A tyrosine stood out among the small hydrophobic and charged side chains of a largely helical site on the target, a short-chain dehydrogenase from Pseudomonas. The binder was a 92-residue minibinder. All structures and outcomes described here came from computation, and none was measured in an experiment.

Target: MADRRLVALQAQASEGVLYVDTAAPAEHIYDVAERRLNALEDLLRVLEVHDVGDVLVHETSRLASALVPLVGEARQLYGLAREKALVAGR

Starting binder: EEEEKKIVERMIKALEKFKRILSKINKLLALALKALNNNNDDDDDDDDDDDGESSLIMIINTPYSEEFGKLEELLEIELEDLKKLLKKLEEE

Folding the sequences together gives this model.
């Protein structure tokens, strides 16, 4: 507990609910980040296939607010995994 | 050694994917703003310049586009650093 560093995920609606266990292997943290990117890619693919441009005119803010947490969490998780990988490589 | 090289290669691949995703997000936001402007031009009889709603939506969406662009620049720098590290690992 005391030696374990829990880092709060930034894009939470309520602070102190979701944490990253930085003692986890870098590979596991990286896998979670990749799942975020895969979700983003799948969402964008659905939007491209269905040509929903007219629908998005009225929902642009909602779309952006859904994308921001996914992008922010993916970036944070990659940063943590990169730090661990560089330390382990030394 | 080879484990470190494999980790670096995975991170490079992931960051390249991340950059593609950010580029697609910015293109999608640009298309949404363009579609919004077209809807406002339907049957224009030269009435009042009520571009306030379009300007407000642009103001709301501009911080997202700037934030994503800044992130894309940061990822490019990180990608270059990782590629240099990979080259050093391959030389050993």
């Amino acid at each position: 507990m005391a030696d374990r560093r829990l880092v709060a995920l930034q894009a939470q609606a309520s602070e102190g609910v979701l944490y990253v266990d930085t003692a986890a292997p870098a590979e596991h943290i990286y896998d979670v980040a990749e799942r975020r990117l895969n979700a983003l890619e799948d969402l964008l693919r659905v939007l491209e296939v269905h040509d929903v441009g007219d629908v998005l005119v009225h929902e642009t803010s909602r779309l952006a607010s859904a994308l921001v947490p996914l992008v922010g969490e993916a970036r944070q998780l990659y940063g943590l995994a990169r730090e661990k990988a560089l330390v382990a490589g030394r | 050694e080879e484990e470190e090289k494999k980790i670096v290669e995975r991170m490079i691949k992931a960051l390249e994917k991340f950059k593609r995703i950010l580029s697609k997000i910015n293109k999608l936001l640009a298309l949404a703003l363009k579609a919004l402007n077209n809807n406002n031009d339907d049957d224009d009889d030269d009435d009042d310049d009520d571009d306030g709603e379009s300007s407000l939506i642009m103001i709301i969406n501009t911080p997202y586009s700037e934030e994503f662009g800044k992130l894309e620049e940061l990822l490019e720098i990180e990608l270059e650093d990782l590629k240099k590290l990979l080259k050093k690992l391959e030389e050993e």

The binder's first helix ran along the site from target G89 to V57, passing that tyrosine, Y78. Its second helix touched target A64, V68, V71, R75 and R82. Each trial mutated the best design so far, called the parent.

## Trial 1

L15K/K24L left the score essentially unchanged, and the parent stayed. Both positions lay in the first helix. Neither leucine nor lysine at 15 held a steady contact. Binder K24 had only grazed target L44 and E48, and the new leucine rested against L44, a hydrophobic contact that brought the pair no net gain.

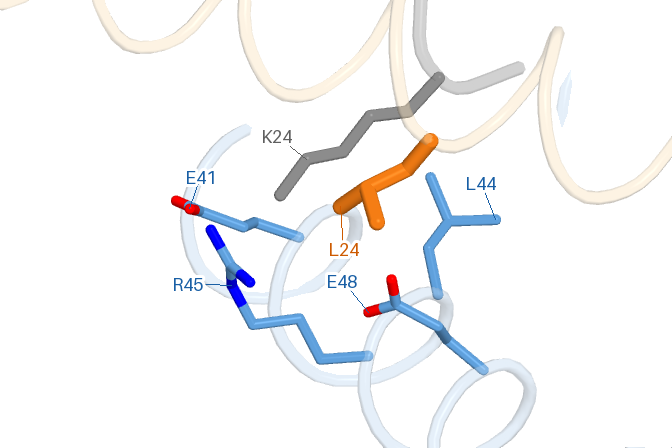
K24L near target E41, L44, R45 and E48, with the old side chain gray, the new one orange and target residues blue. Dashes in these pictures mark polar contacts in a single prediction; some don't hold up in repeat predictions, and the text doesn't count them.

## Trial 2

A35Y/F68Y was computed to be neutral and was not kept. In the first helix, tyrosine 35 reached target D54 and V57, where alanine had made little contact. In the second, tyrosine 68 loosened the phenylalanine's packing against target V68 and V71. The two effects may have canceled.

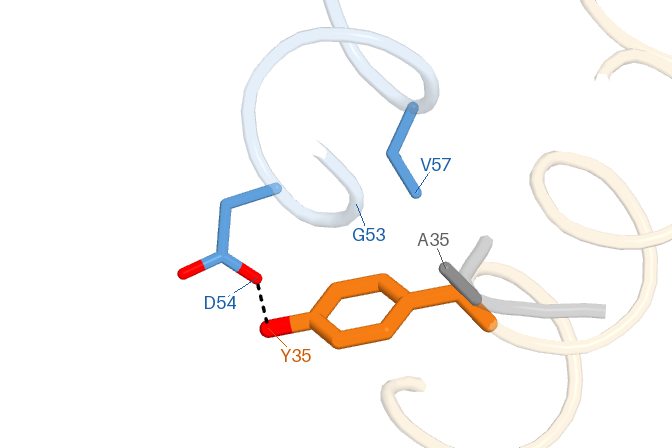
A35Y beside target G53, D54 and V57.

## Trial 3

F18W/I21Y was inferior by the score and was dropped. In the parent's first helix, F18 nestled among target L37, V71, A74, R75 and Y78, while I21 met L37, L40 and L44. The mutant could not be placed reliably on the target. One or both larger rings may have crowded this mostly hydrophobic patch.

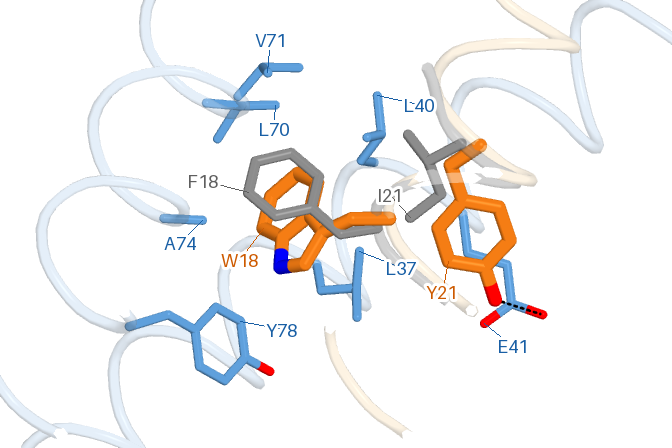
F18W/I21Y among target L37, L40, E41, L70, V71, A74 and Y78.

## Trial 4

E4M/L74I was expected to bind about as well as the parent, which was retained. Near the binder's N terminus, methionine only brushed target A85 and G89, whereas glutamate had lain against G89. At 74 in the second helix, isoleucine made as little contact with target R75 as leucine had.

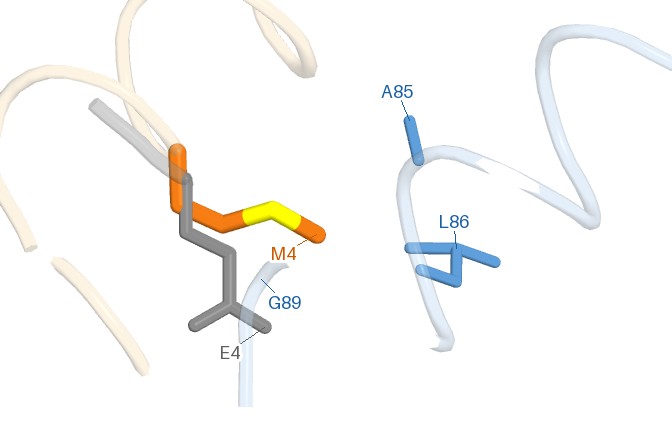
E4M next to target A85, L86 and G89.

## Trial 5

L15Y/L71Y was expected to be a stronger binder and became the parent. Tyrosine 15 reached target Y78, which the leucine had not steadily touched. In the second helix, tyrosine 71 extended the contact from target R75 alone to V71 and G72 as well. Binder E78 also gained a salt bridge to target R75. The broad rings probably covered more surface, though neither was tested alone.

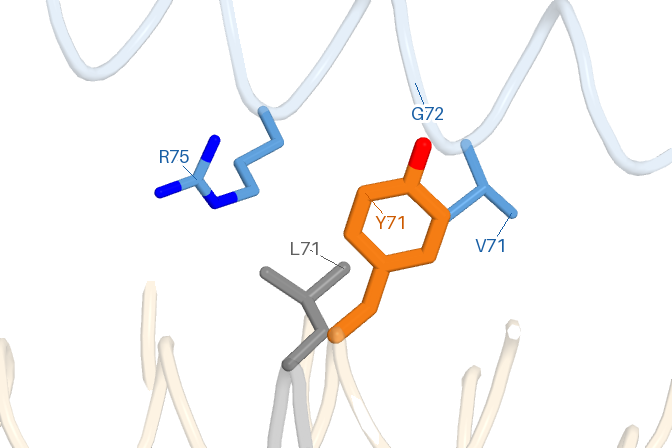
L71Y with target V71, G72 and R75.

## Trial 6

F18Q/I25L was computed to be unfavorable and was discarded. Glutamine 18 kept target L37 and Y78 but lost V71, A74 and R75. Further along the first helix, leucine 25 kept target L44 but lost L67. Binder Y15 and L22 also lost contacts, suggesting a looser hydrophobic center.

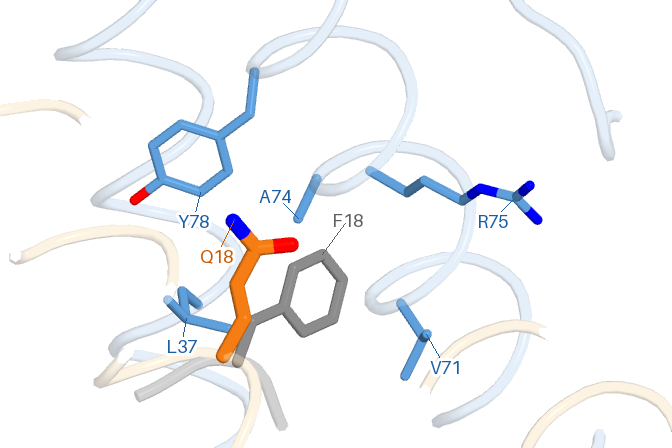
F18Q amid target L37, V71, A74, R75 and Y78.

## Trial 7

K24R/L74E was superior by the score and was carried forward. Where lysine had made only glancing contact, arginine 24 formed salt bridges with target E41 and E48 and lay against L44. Glutamate 74 replaced leucine's packing on target R75 with a salt bridge. Both mutations complemented nearby charges, a plausible source of their joint gain.

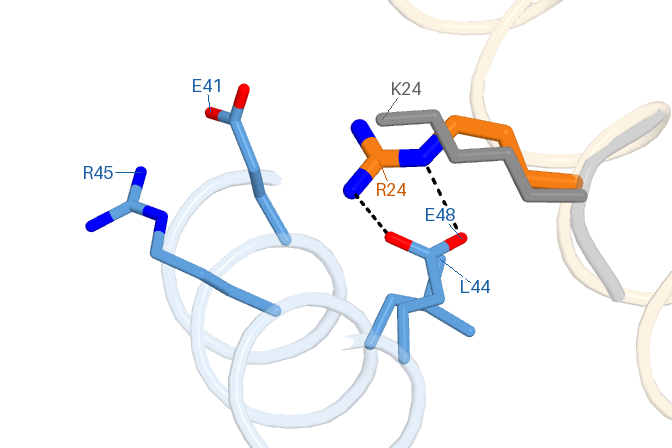
K24R facing target E41, L44, R45 and E48.

## Trial 8

With F18E/L28V, the design was expected to be a much weaker binder, so the parent stayed. No reliable bound structure emerged. Binder F18 had occupied its hydrophobic pocket, and L28, later in the same helix, had touched target L47 and L63. Burying a carboxylate would probably be costly, and the shorter valine may have added to the loss.

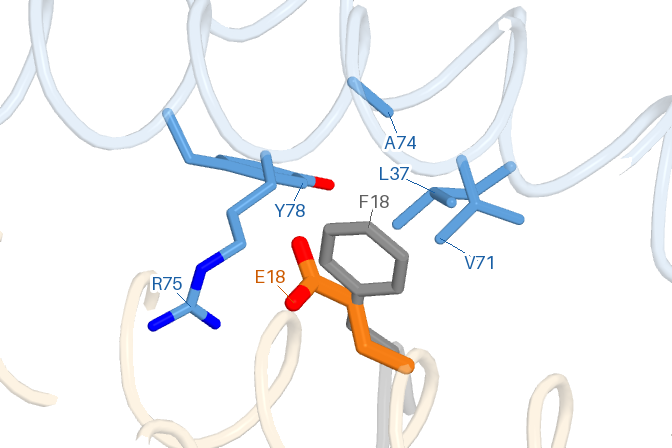
F18E with target L37, V71, A74, R75 and Y78.

## Trial 9

I7F was computed to be favorable and gave the next parent. Early in the first helix, isoleucine had touched only target A85. Phenylalanine kept that contact and added A26, E27 and Y30. The larger ring apparently filled open space between these residues, outweighing the loss of a salt bridge from binder R10 to target E34.

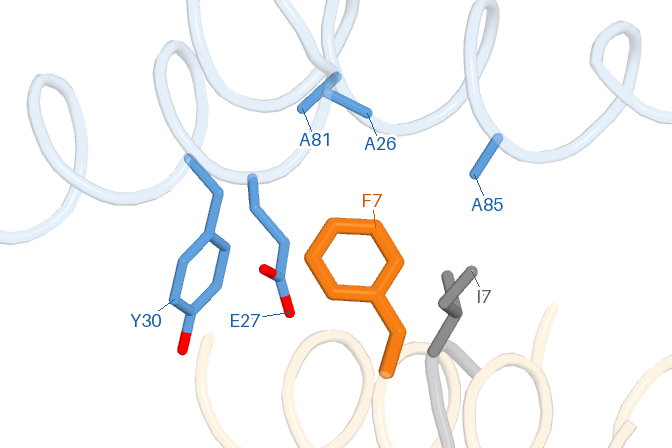
I7F among target A26, E27, Y30, A81 and A85.

## Trial 10

By the score, F68L/L82R was far inferior, and it was set aside. Both positions lay in the second helix. Leucine 68 still touched target V68 and V71, as phenylalanine had. At binder position 82, leucine had packed against target R82, and arginine now brought a second positive charge close to it. Repulsion was a likely cause, though it was not isolated. Binder F7 also lost target E27 and Y30.

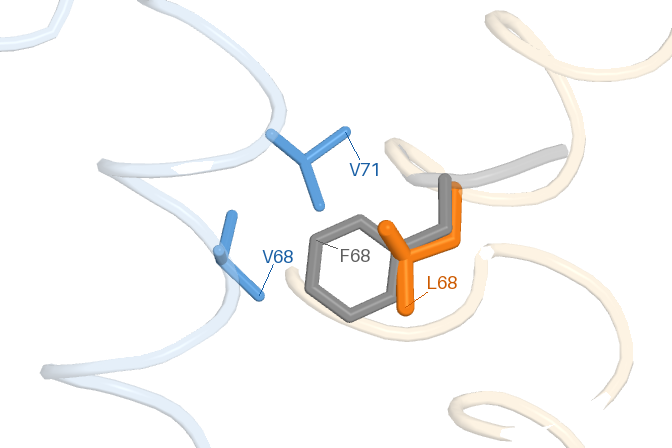
F68L beside target V68 and V71.

## Trial 11

F18Q/L36E was computed to be strongly unfavorable and was not kept. Glutamine 18 again retained only target L37 and Y78. Late in the first helix, glutamate 36 kept leucine's contact with target V57 and added H58, but set a charge against a hydrophobic side chain. This may have compounded the poorer filling at 18.

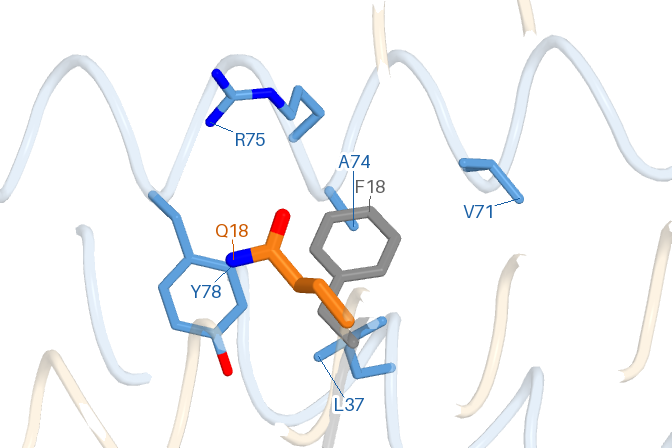
F18Q surrounded by target L37, V71, A74, R75 and Y78.

## Trial 12

E74N was expected to make a weaker binder, and the glutamate stayed. Asparagine still touched target R75 but could not form the salt bridge. As a lone mutation, it suggested that the negative charge at binder position 74 was useful.

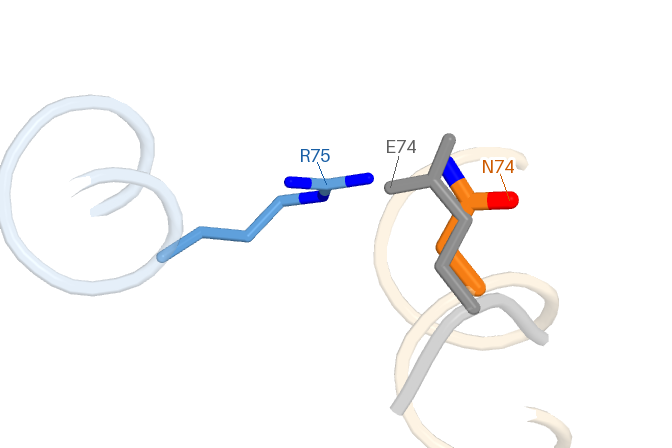
E74N next to target R75.

## Trial 13

F18S proved far inferior by the score and was dropped. Serine made only faint contact with target L37 and Y78 and none with the rest of the pocket. Binder L11's predecessor M11 also lost target A81 and R82. This single mutation showed how heavily the prediction depended on the phenylalanine, presumably because its ring filled the pocket.

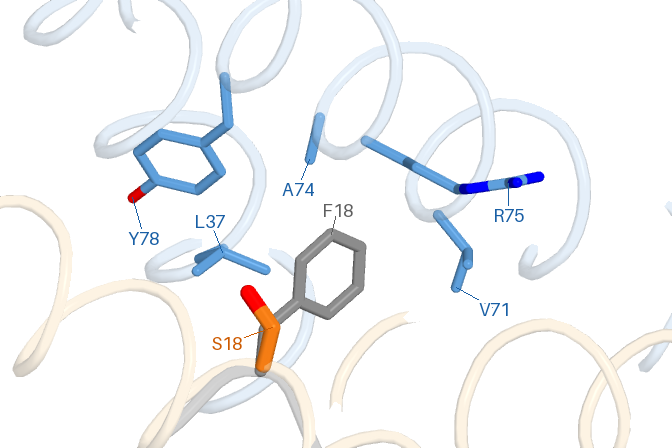
F18S with target L37, V71, A74, R75 and Y78.

## Trial 14

Y64T/D81Q was computed to make little difference, and the parent remained. In the second helix, tyrosine 64 had covered target A64, S65 and V68, while threonine just skimmed V68. Glutamine 81 exchanged aspartate's salt bridge to target R82 for a hydrogen bond. These contacts appeared to be dispensable.

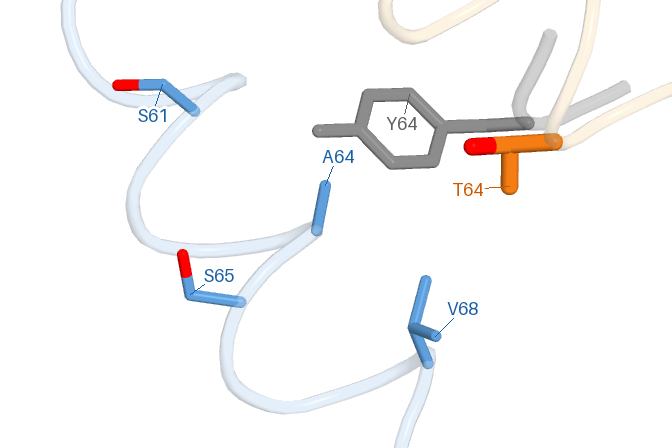
Y64T near target S61, A64, S65 and V68.

## Trial 15

The K17R/E78M design was expected to be a weaker binder and was discarded. In the first helix, arginine 17 reproduced lysine's packing on target L37, hydrogen bond to N38 and salt bridge to E41. In the second, methionine 78 gave up the salt bridge to target R75 and most contact with R82. That made E78M the likelier cause, although it was not tested alone.

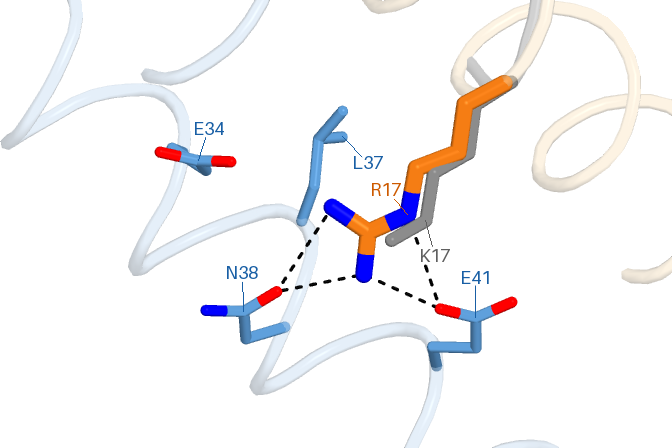
K17R facing target E34, L37, N38 and E41.

## Trial 16

E4R/M11L was superior by the score and became the parent. Binder E4 had no steady contact by this stage, whereas arginine hydrogen-bonded to the backbone of target A85, L86 and A88, despite the nearby positive charge of R90. It may have capped the end of that target helix. In the binder's first helix, leucine 11 kept methionine's contacts with target Y30, A81 and R82 and added Y78. Either mutation could have supplied the gain.

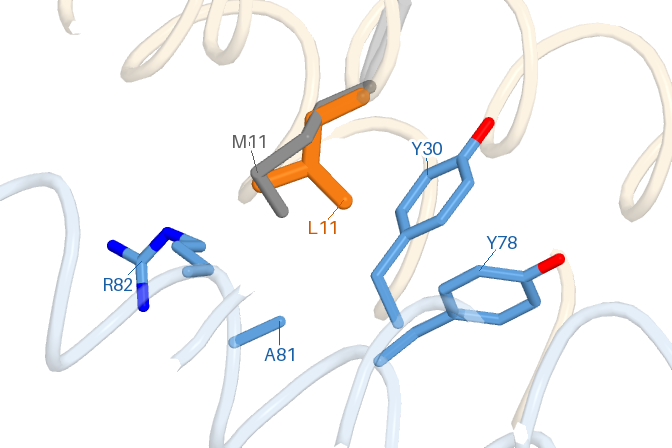
M11L among target Y30, Y78, A81 and R82.

## Trial 17

K17R/F18Q was computed to be unfavorable and was not adopted. Arginine 17 again matched lysine's contacts, while glutamine 18 again lost target V71, A74 and R75. Binder Y15 also lost its hydrogen bond to the backbone of target Y78. As in the earlier trials, the missing ring was the more plausible explanation.

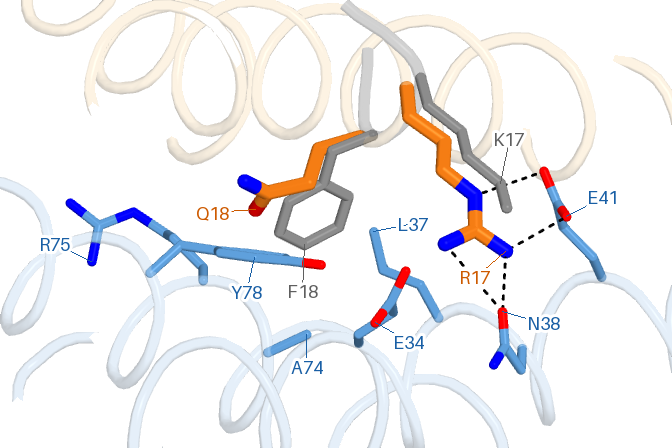
F18Q/K17R with target E34, L37, N38, E41, A74, R75 and Y78.

## The final design

The best design came from trial 16 and carried E4R/I7F/M11L/L15Y/K24R/L71Y/L74E. It was far superior to the start by the score, and its interface was predicted with confidence.

Final binder: EEERKKFVERLIKAYEKFKRILSRINKLLALALKALNNNNDDDDDDDDDDDGESSLIMIINTPYSEEFGKYEEELEIELEDLKKLLKKLEEE

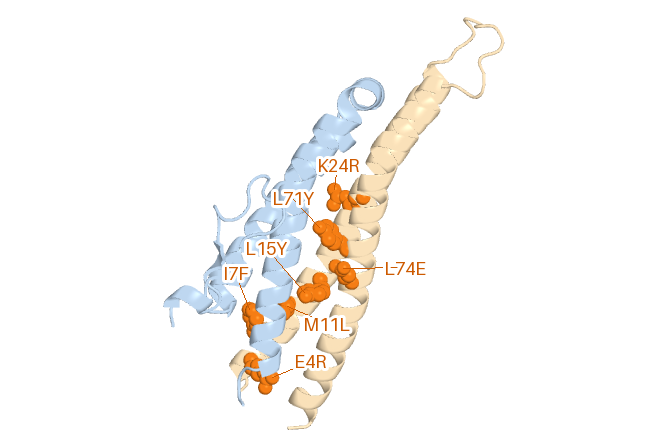
The final complex, with the target pale blue, the binder pale orange and side chains that differ from the start as orange spheres.

## What the target wants

The predictions favored a hydrophobic stripe along the binder's first helix, centered on F18 in the pocket of target L37, V71, A74, R75 and Y78. Binder I21, I25 and L28 continued the stripe over target L40, L44, L47 and L67. Aromatic rings were favored at binder position 7, against target Y30, and jointly at 15 and 71, against target Y78 and R75.

Around this core, the predictions favored complementary charges. Binder K17 and R24 met target E41, R24 also reached E48, and binder E74 and E78 paired with target R75. Binder R4, bonded to the target backbone, and L11, against target Y30 and Y78, were favored as a pair. Binder positions 64 and 81 appeared tolerant.

The clearest things to avoid were a small or polar residue at binder position 18 and loss of the negative charge at 74. Paired mutations also argued, less directly, against larger rings at 18 and 21, loss of the acid at 78, and a positive charge at binder position 82 facing target R82.